# Fitting a minibinder to a 4Fe-4S dicluster protein

A methionine, flanked by valines along one helix, marks the site on our target, a 4Fe-4S dicluster domain-containing protein from Thermoplasmata.

Target sequence: MPLELPYPPIFIRNEIRRGLSRIIQFIRHIPQPKYYKLFFHFIAMYVKAIPEKCCGCVMCEVVCSMKHWNVVNSYRSGIRVEKKNVIEDVPFVCSHGHLCNFECIDACKFDAMKKNDAGIVYVDYENCTGCRACERACPLHAVWIHEKKAYKCDLCGGDPECVKFCSQDALVVEV

Starting binder, 64 residues: PNSAYLIPLKDPVDRRLVEFLQSNGFEILRVTAPDKDGNFIIYARRDGQIVQILFIRGRWELVQ

This is the structural model for those sequences.
């Protein structure tokens, strides 16, 4: 199976294209381009929401919960669209430290909120108790508790599904 | 119910939802008409089981 390139890689071309473009060229001669995903993990990225473009379809919550939990459940999604008013829908999604100071990690008393070598903040569900400390601490309101578990974006390991399925380009990869 | 119950959603994004669900093993059996608040239910089959996918107050939930 060919590498599941983040399709469309065009989002990346606008922000970090120069570095990724050279790595992509090196890998593309290999029929099994799984290494392309590994190179993306070296780049400190996050999903940026552009509320002005959001249409409120909530497709991002469907694809996120299916990717991570094999269910359709908005409450188990790591991205959340909130209706601010009759015409404004706002996606909330973790910036992985780009727009915060990792308050969720500092607040967690159970060593359940962790950061990997790629800078991705993720939940260790073996340790998470659902205490809500991270939910209260996040200045971006990008983490929430449902049924004693914390849910937040983990970038799908560097290949965000929500970006692929946003028809309005209201979710983009930023570096 | 059969494929004739693949109700065309009023939004191109809704059509993408149907395609996404089908690619993930859901056979869509019926979609209810939205109520006055926009709530509706998708009845589907997955792994031989009838399931309900609820859209209630702007949120999705699968019920098996």

The binder lays its helix over that methionine, target Met59, and runs its fourth strand beside the target loop carrying Val72 and Ser74. All structures and outcomes here are computed, and none has been checked by experiment. Each design edits the template, meaning the best binder so far.

## Design 1: Val13→His

Compared with the template, the binder carrying Val13→His shows a loss of predicted affinity. Val13, on the binder helix, rests against target Cys57. A larger, polar ring may fit poorly there, but the variant cannot be placed reliably.

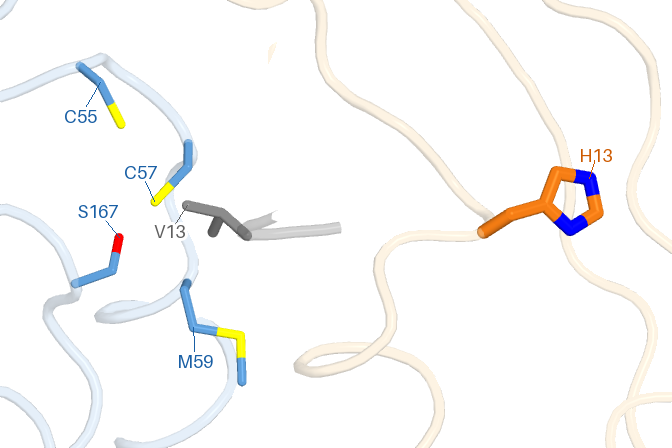
Val13→His overlaid on the template pose near target Cys57, with the old side chain gray, the new one orange and target residues blue. Only one of the repeated predictions is pictured each time, with dashes for its possible hydrogen bonds; the text goes by what most predictions agree on, which may be fewer bonds.

## Design 2: Trp60→Ser

The edit is Trp60→Ser, and predicted binding suffers. Trp60, on the fourth strand, covers target Val58, Val62 and Val72 while its backbone hydrogen-bonds to target Ser74. No dependable pose emerges with serine, which could make the backbone bonds but is probably too small to bury the valines.

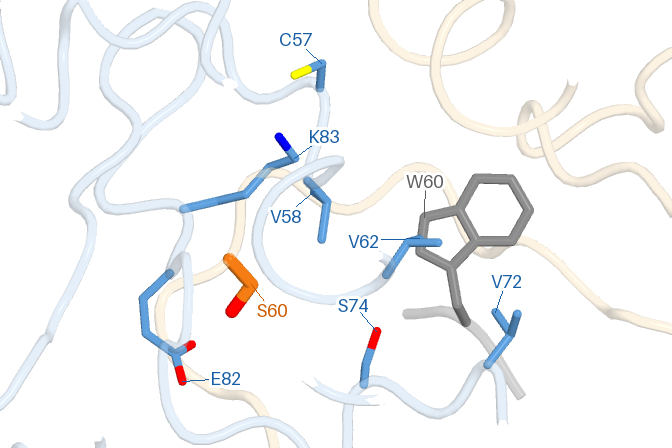
Trp60→Ser overlaid on the template pose, with target Val58, Val62, Val72 and Ser74.

## Design 3: Phe20→Ile and Arg46→Trp

Together, Phe20→Ile and Arg46→Trp make modelled binding weaker. Phe20 reaches from the helix into a hydrophobic patch of target Met59, Val62, Val63, Met66 and Phe165. Arg46, on the second strand, hydrogen-bonds to target Asn70. The new pose is uncertain, and losing either interaction could matter.

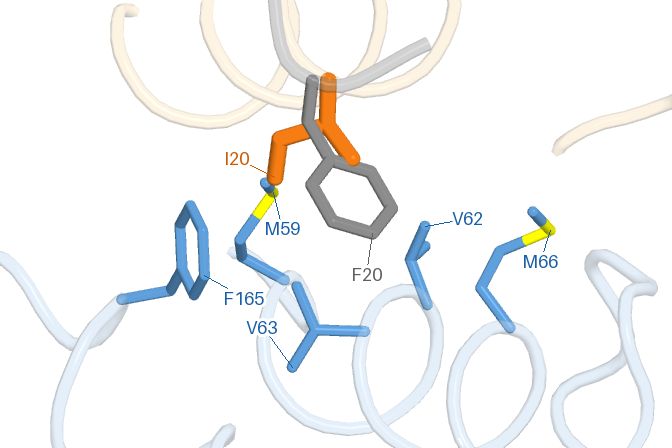
Phe20→Ile overlaid on the template pose, with target Met59, Met66 and Phe165.

## Design 4: Asn24→Asp and Phe26→Tyr

The computed consequence of Asn24→Asp with Phe26→Tyr is weakened binding. Asn24 on the helix and Phe26 in the following loop both lean on target Met66. A charge and a hydroxyl may be unwelcome beside that greasy side chain, though there is no trustworthy pose to inspect.

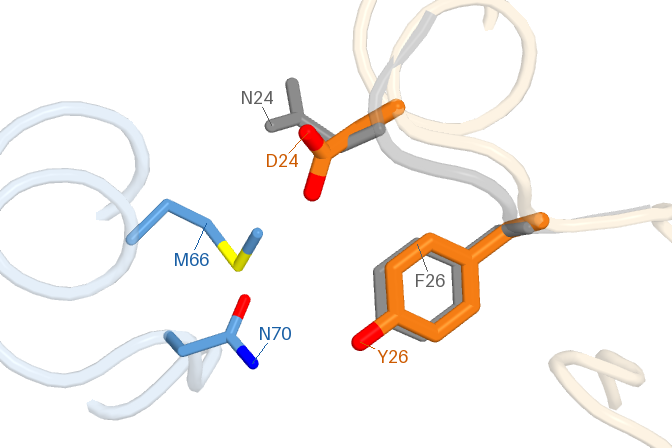
Asn24→Asp and Phe26→Tyr overlaid on the template pose near target Met66 and Asn70.

## Design 5: Leu6→Glu and Phe20→Tyr

Leu6→Glu with Phe20→Tyr is expected to leave binding about as it is. Tyrosine meets the same hydrophobic patch as phenylalanine, and loop position 6 makes no lasting target contact before or after. The template stays.

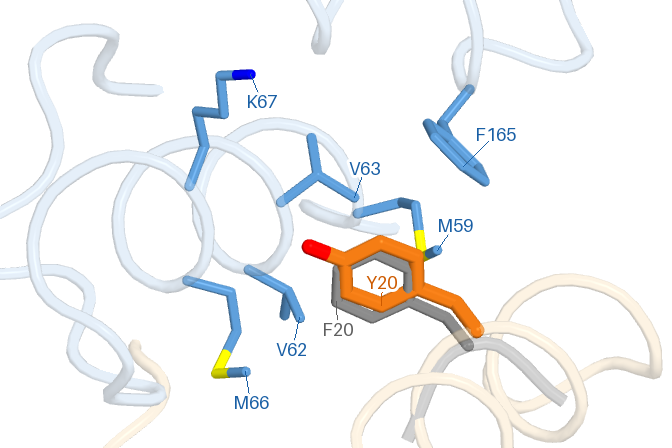
Phe20→Tyr among target Met59, Val62, Val63, Met66 and Phe165.

## Design 6: Phe20→Leu and Phe26→Tyr

The variant with Phe20→Leu and Phe26→Tyr is predicted to bind less avidly than the template. Both original rings touch target Met66, and the variant finds no convincing pose. Leucine may cover the patch less well than a flat ring, but its effect cannot be separated from the tyrosine's.

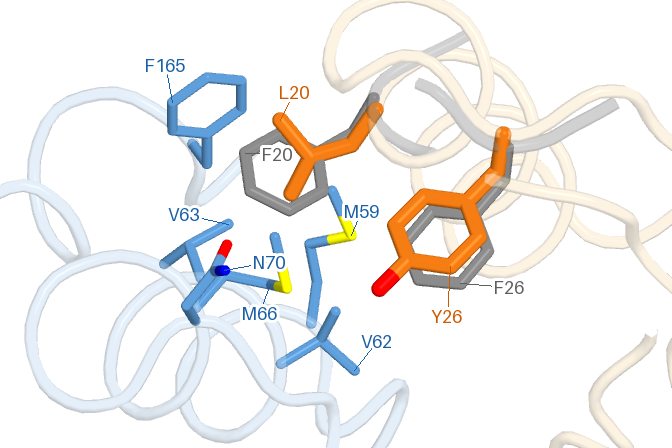
Phe20→Leu and Phe26→Tyr overlaid on the template pose, with target Met66, Asn70 and Phe165.

## Design 7: Leu17→His

Relative to the template, the binder carrying Leu17→His loses predicted affinity. Leu17 sits on the helix against target Met59 and Val62. Histidine's placement is uncertain, but these neighbours would offer its polar nitrogens little in return for burial.

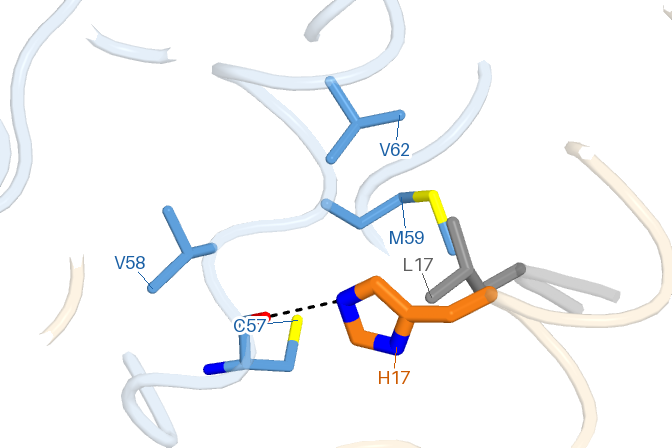
Leu17→His beside target Cys57, Val58, Met59 and Val62.

## Design 8: Phe20→Ile

The binder takes Phe20→Ile alone, and modelled binding is impaired. Even with Arg46 intact, replacing the ring on the hydrophobic patch leaves no reliable pose. Greasiness is apparently not enough: isoleucine is shorter, and its β-branching suits a helix less well.

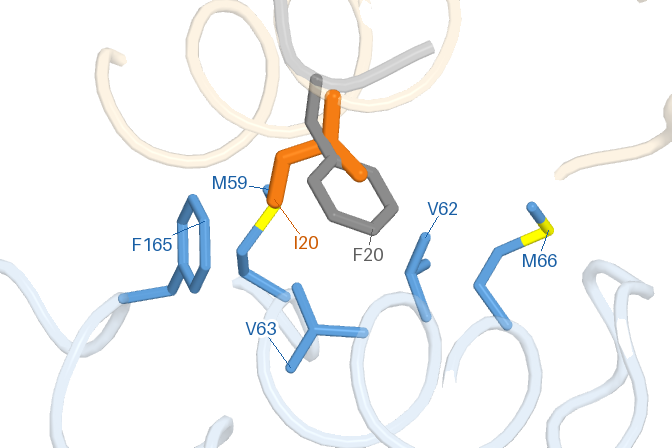
Phe20→Ile overlaid on the template pose, with target Val62, Val63 and Phe165.

## Design 9: Phe20→Tyr

Phe20→Tyr alone makes predicted binding stronger. The ring keeps the same target partners, so the contacts do not explain the gain. By comparison, Leu6→Glu seems to offset this benefit in design 5. Tyr20 enters the template.

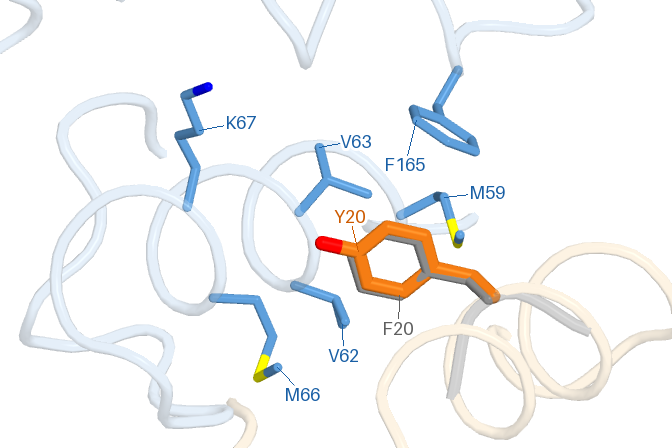
Phe20→Tyr with target Met59, Met66, Lys67 and Phe165.

## Design 10: Lys10→Ile and Phe26→Tyr

Lys10→Ile with Phe26→Tyr results in weaker computed binding. Loop position 10 has no steady partner either way, and Tyr26 still meets target Met66, but binder Leu62 loses its packing against target Val72. Every design containing Tyr26 so far does worse, though always alongside another edit.

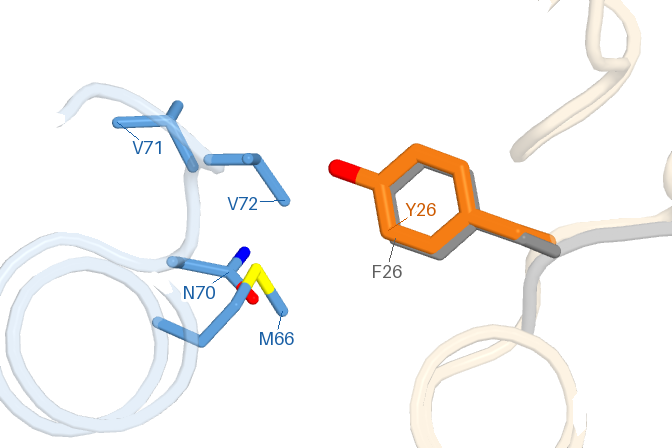
Phe26→Tyr near target Met66, Asn70, Val71 and Val72.

## Design 11: Leu62→Gln

Leu62→Gln is expected to improve binding. This fourth-strand position keeps its packing and backbone pairing with target Val72, while glutamine adds a hydrogen bond to that residue's backbone and touches target Val71. An amide plausibly suits a loop edge with free backbone groups. Elsewhere, binder Arg16 gains contact with target Met59, and binder Phe55 with target Val58. Gln62 is carried forward.

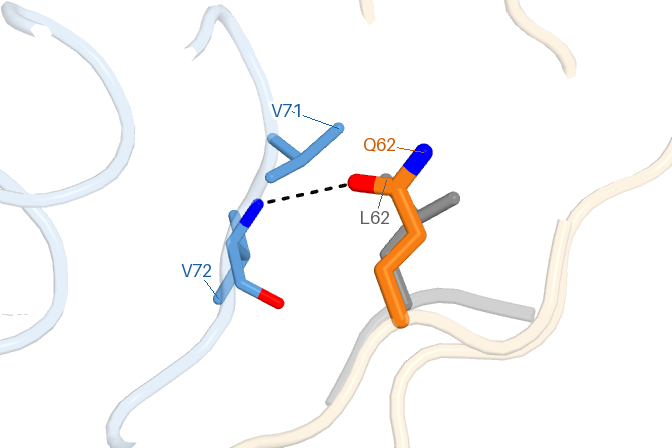
Leu62→Gln alongside target Val71 and Val72.

## Design 12: Val13→His and Ile53→Leu

The variant with Val13→His and Ile53→Leu is predicted to bind more avidly than the template. Leu53, on the third strand, stays against target Val72, which binder Phe26 now also reaches, while binder Trp60 leaves target Val58. Position 13 has no steady contact before or after, which may be why histidine is tolerated here, unlike in design 1. Neither edit can take sole credit, and both are kept.

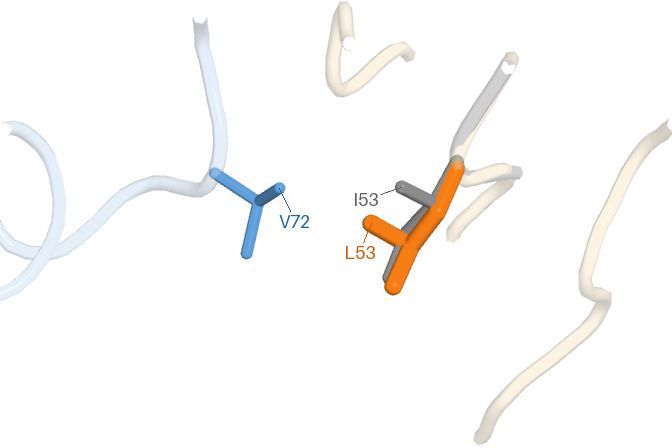
Ile53→Leu next to target Val72.

## Design 13: Tyr20→Met and Glu61→Tyr

Against the template, the binder carrying Tyr20→Met and Glu61→Tyr shows lower modelled affinity. Met20 retains target Met59 and Val62 but gives up target Val63, Met66 and Phe165. On the fourth strand, Tyr61 settles against target Asn73, which the glutamate only grazes, and binder Phe55 loses target Val58. Uncovering the hydrophobic patch seems the likeliest cost.

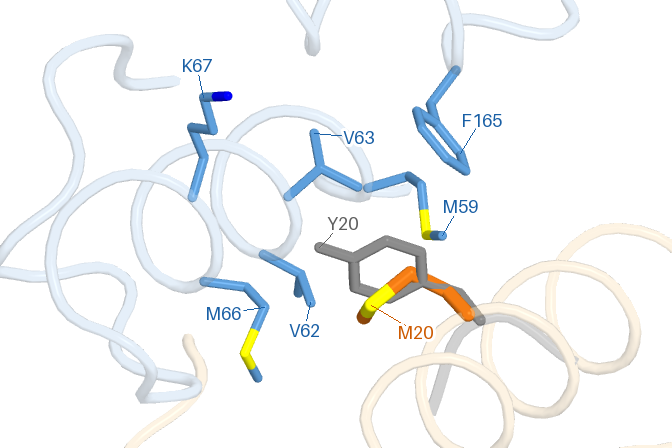
Tyr20→Met among target Met59, Val62, Val63, Met66 and Phe165.

## Design 14: His13→Val and Leu17→Arg

The edits are His13→Val and Leu17→Arg, and a large predicted impairment follows. Position 13 remains without a steady partner. Leu17 only brushes target Met59 and Val62 in this template, and Arg17 merely skims target Cys57 and Met59. The binder shifts, and its Phe26 leaves target Val72, perhaps because a long, charged side chain is hard to accommodate over nonpolar surface.

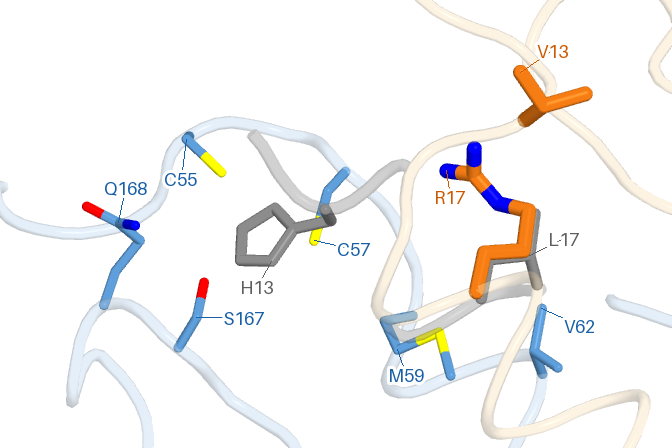
His13→Val and Leu17→Arg near target Cys57, Met59 and Val62.

## Design 15: His13→Asn and Leu17→Arg

His13→Asn with Leu17→Arg makes computed binding weaker. Unlike the histidine, Asn13 contacts target Cys57 and hydrogen-bonds to target Ser167. Arg17 lies against target Met59, and binder Phe55 loses target Val58. The loss is smaller than in design 14, suggesting that asparagine partly compensates for an ill-suited arginine.

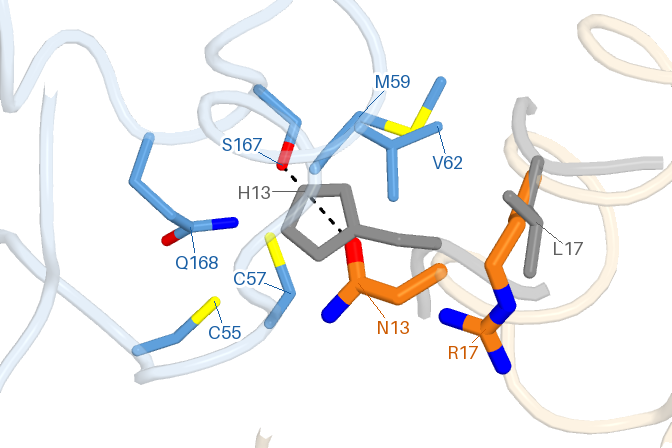
His13→Asn and Leu17→Arg near target Cys57, Met59 and Ser167.

## Design 16: Asp11→Ile and Arg59→Glu

The predicted consequence of Asp11→Ile with Arg59→Glu is greatly weakened binding. Asp11, in a loop, has no steady target contact. Arg59, on the fourth strand, forms salt bridges with target Glu61 and Glu82, hydrogen-bonds to the backbone of target Val81, and lies against target Ser74, Tyr75 and the like-charged Arg80. The variant has no credible pose, probably because the target's glutamates repel the new one.

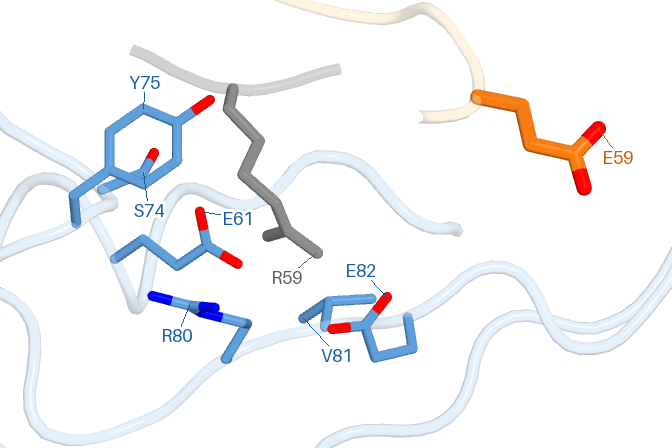
Arg59→Glu overlaid on the template pose, with target Glu61, Arg80 and Glu82.

## Design 17: Phe55→Trp and Arg59→Leu

Phe55→Trp with Arg59→Leu is expected to weaken binding severely. Trp55, on the third strand, preserves the contact with target Val58. Leu59 still touches target Ser74 and Tyr75 but forfeits the salt bridges and hydrogen bond, probably the main cost. Binder Phe26 and Gln62 also lose their packing against target Val72.

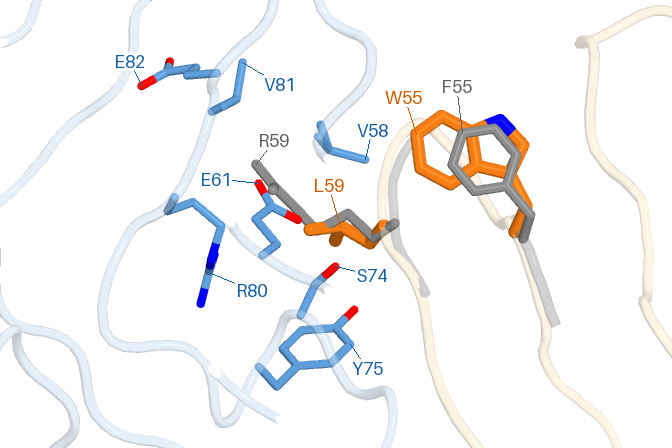
Phe55→Trp and Arg59→Leu with target Val58, Glu61, Tyr75 and Glu82.

## Design 18: Ile50→Asp and Gln52→Arg

The variant with Ile50→Asp and Gln52→Arg is predicted to bind more avidly than the template. Neither third-strand position holds a target contact before or after, and binder Phe55 loses target Val58, so the contacts leave this gain unexplained. Both edits are kept.

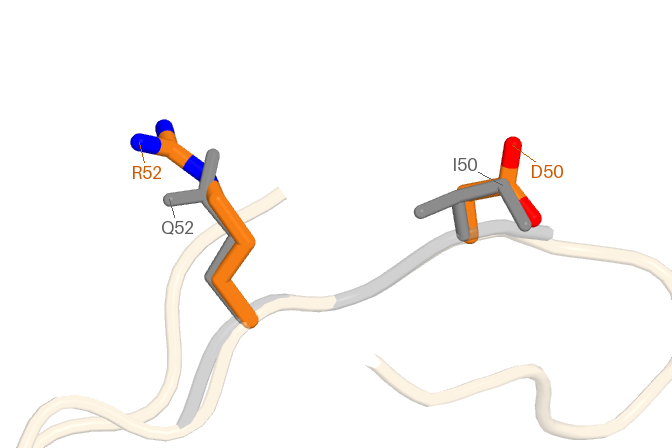
Ile50→Asp and Gln52→Arg, with no target residue near enough to draw.

## What this target wants from a binder

Design 18 is the best overall, with a confidently modelled interface and far better predicted binding than the start. It carries Val13→His, Phe20→Tyr, Ile50→Asp, Gln52→Arg, Ile53→Leu and Leu62→Gln.

Final binder: PNSAYLIPLKDPHDRRLVEYLQSNGFEILRVTAPDKDGNFIIYARRDGQDVRLLFIRGRWEQVQ

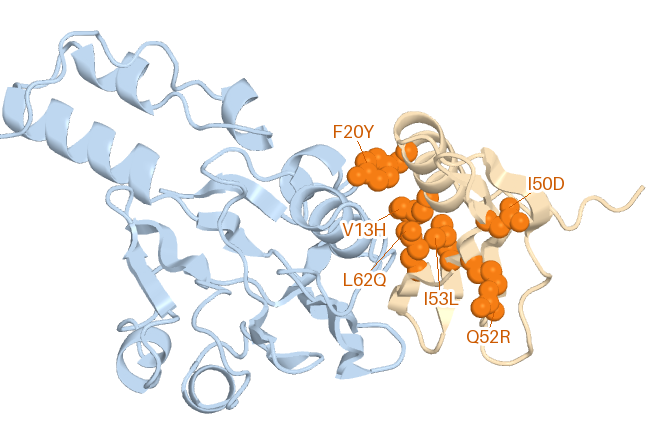
The final complex, target pale blue and binder pale orange, with side chains that differ from the start as orange spheres.

On the binder helix, the predictions favor an aromatic ring at position 20, preferably tyrosine, spanning the patch between target Met59, Met66 and Phe165, with a nonpolar Leu17 beside it. Position 13 depends on context: histidine hurts in the starting binder, yet ends up against target Cys55 and Cys57.

On the fourth strand, they favor Arg59 to pair with target Glu61 and Glu82, a bulky Trp60 over the target's valines, and Gln62 to hydrogen-bond to the backbone of target Val72. Binder Phe26 and Leu53 add nonpolar packing around that valine, while binder Arg46 hydrogen-bonds to target Asn70.

They disfavor nonaromatic residues at binder position 20, polar or charged ones at 17, and a small one at 60. Replacing Arg59 or putting tyrosine at 26 also looks unwise, although that evidence comes only from paired edits.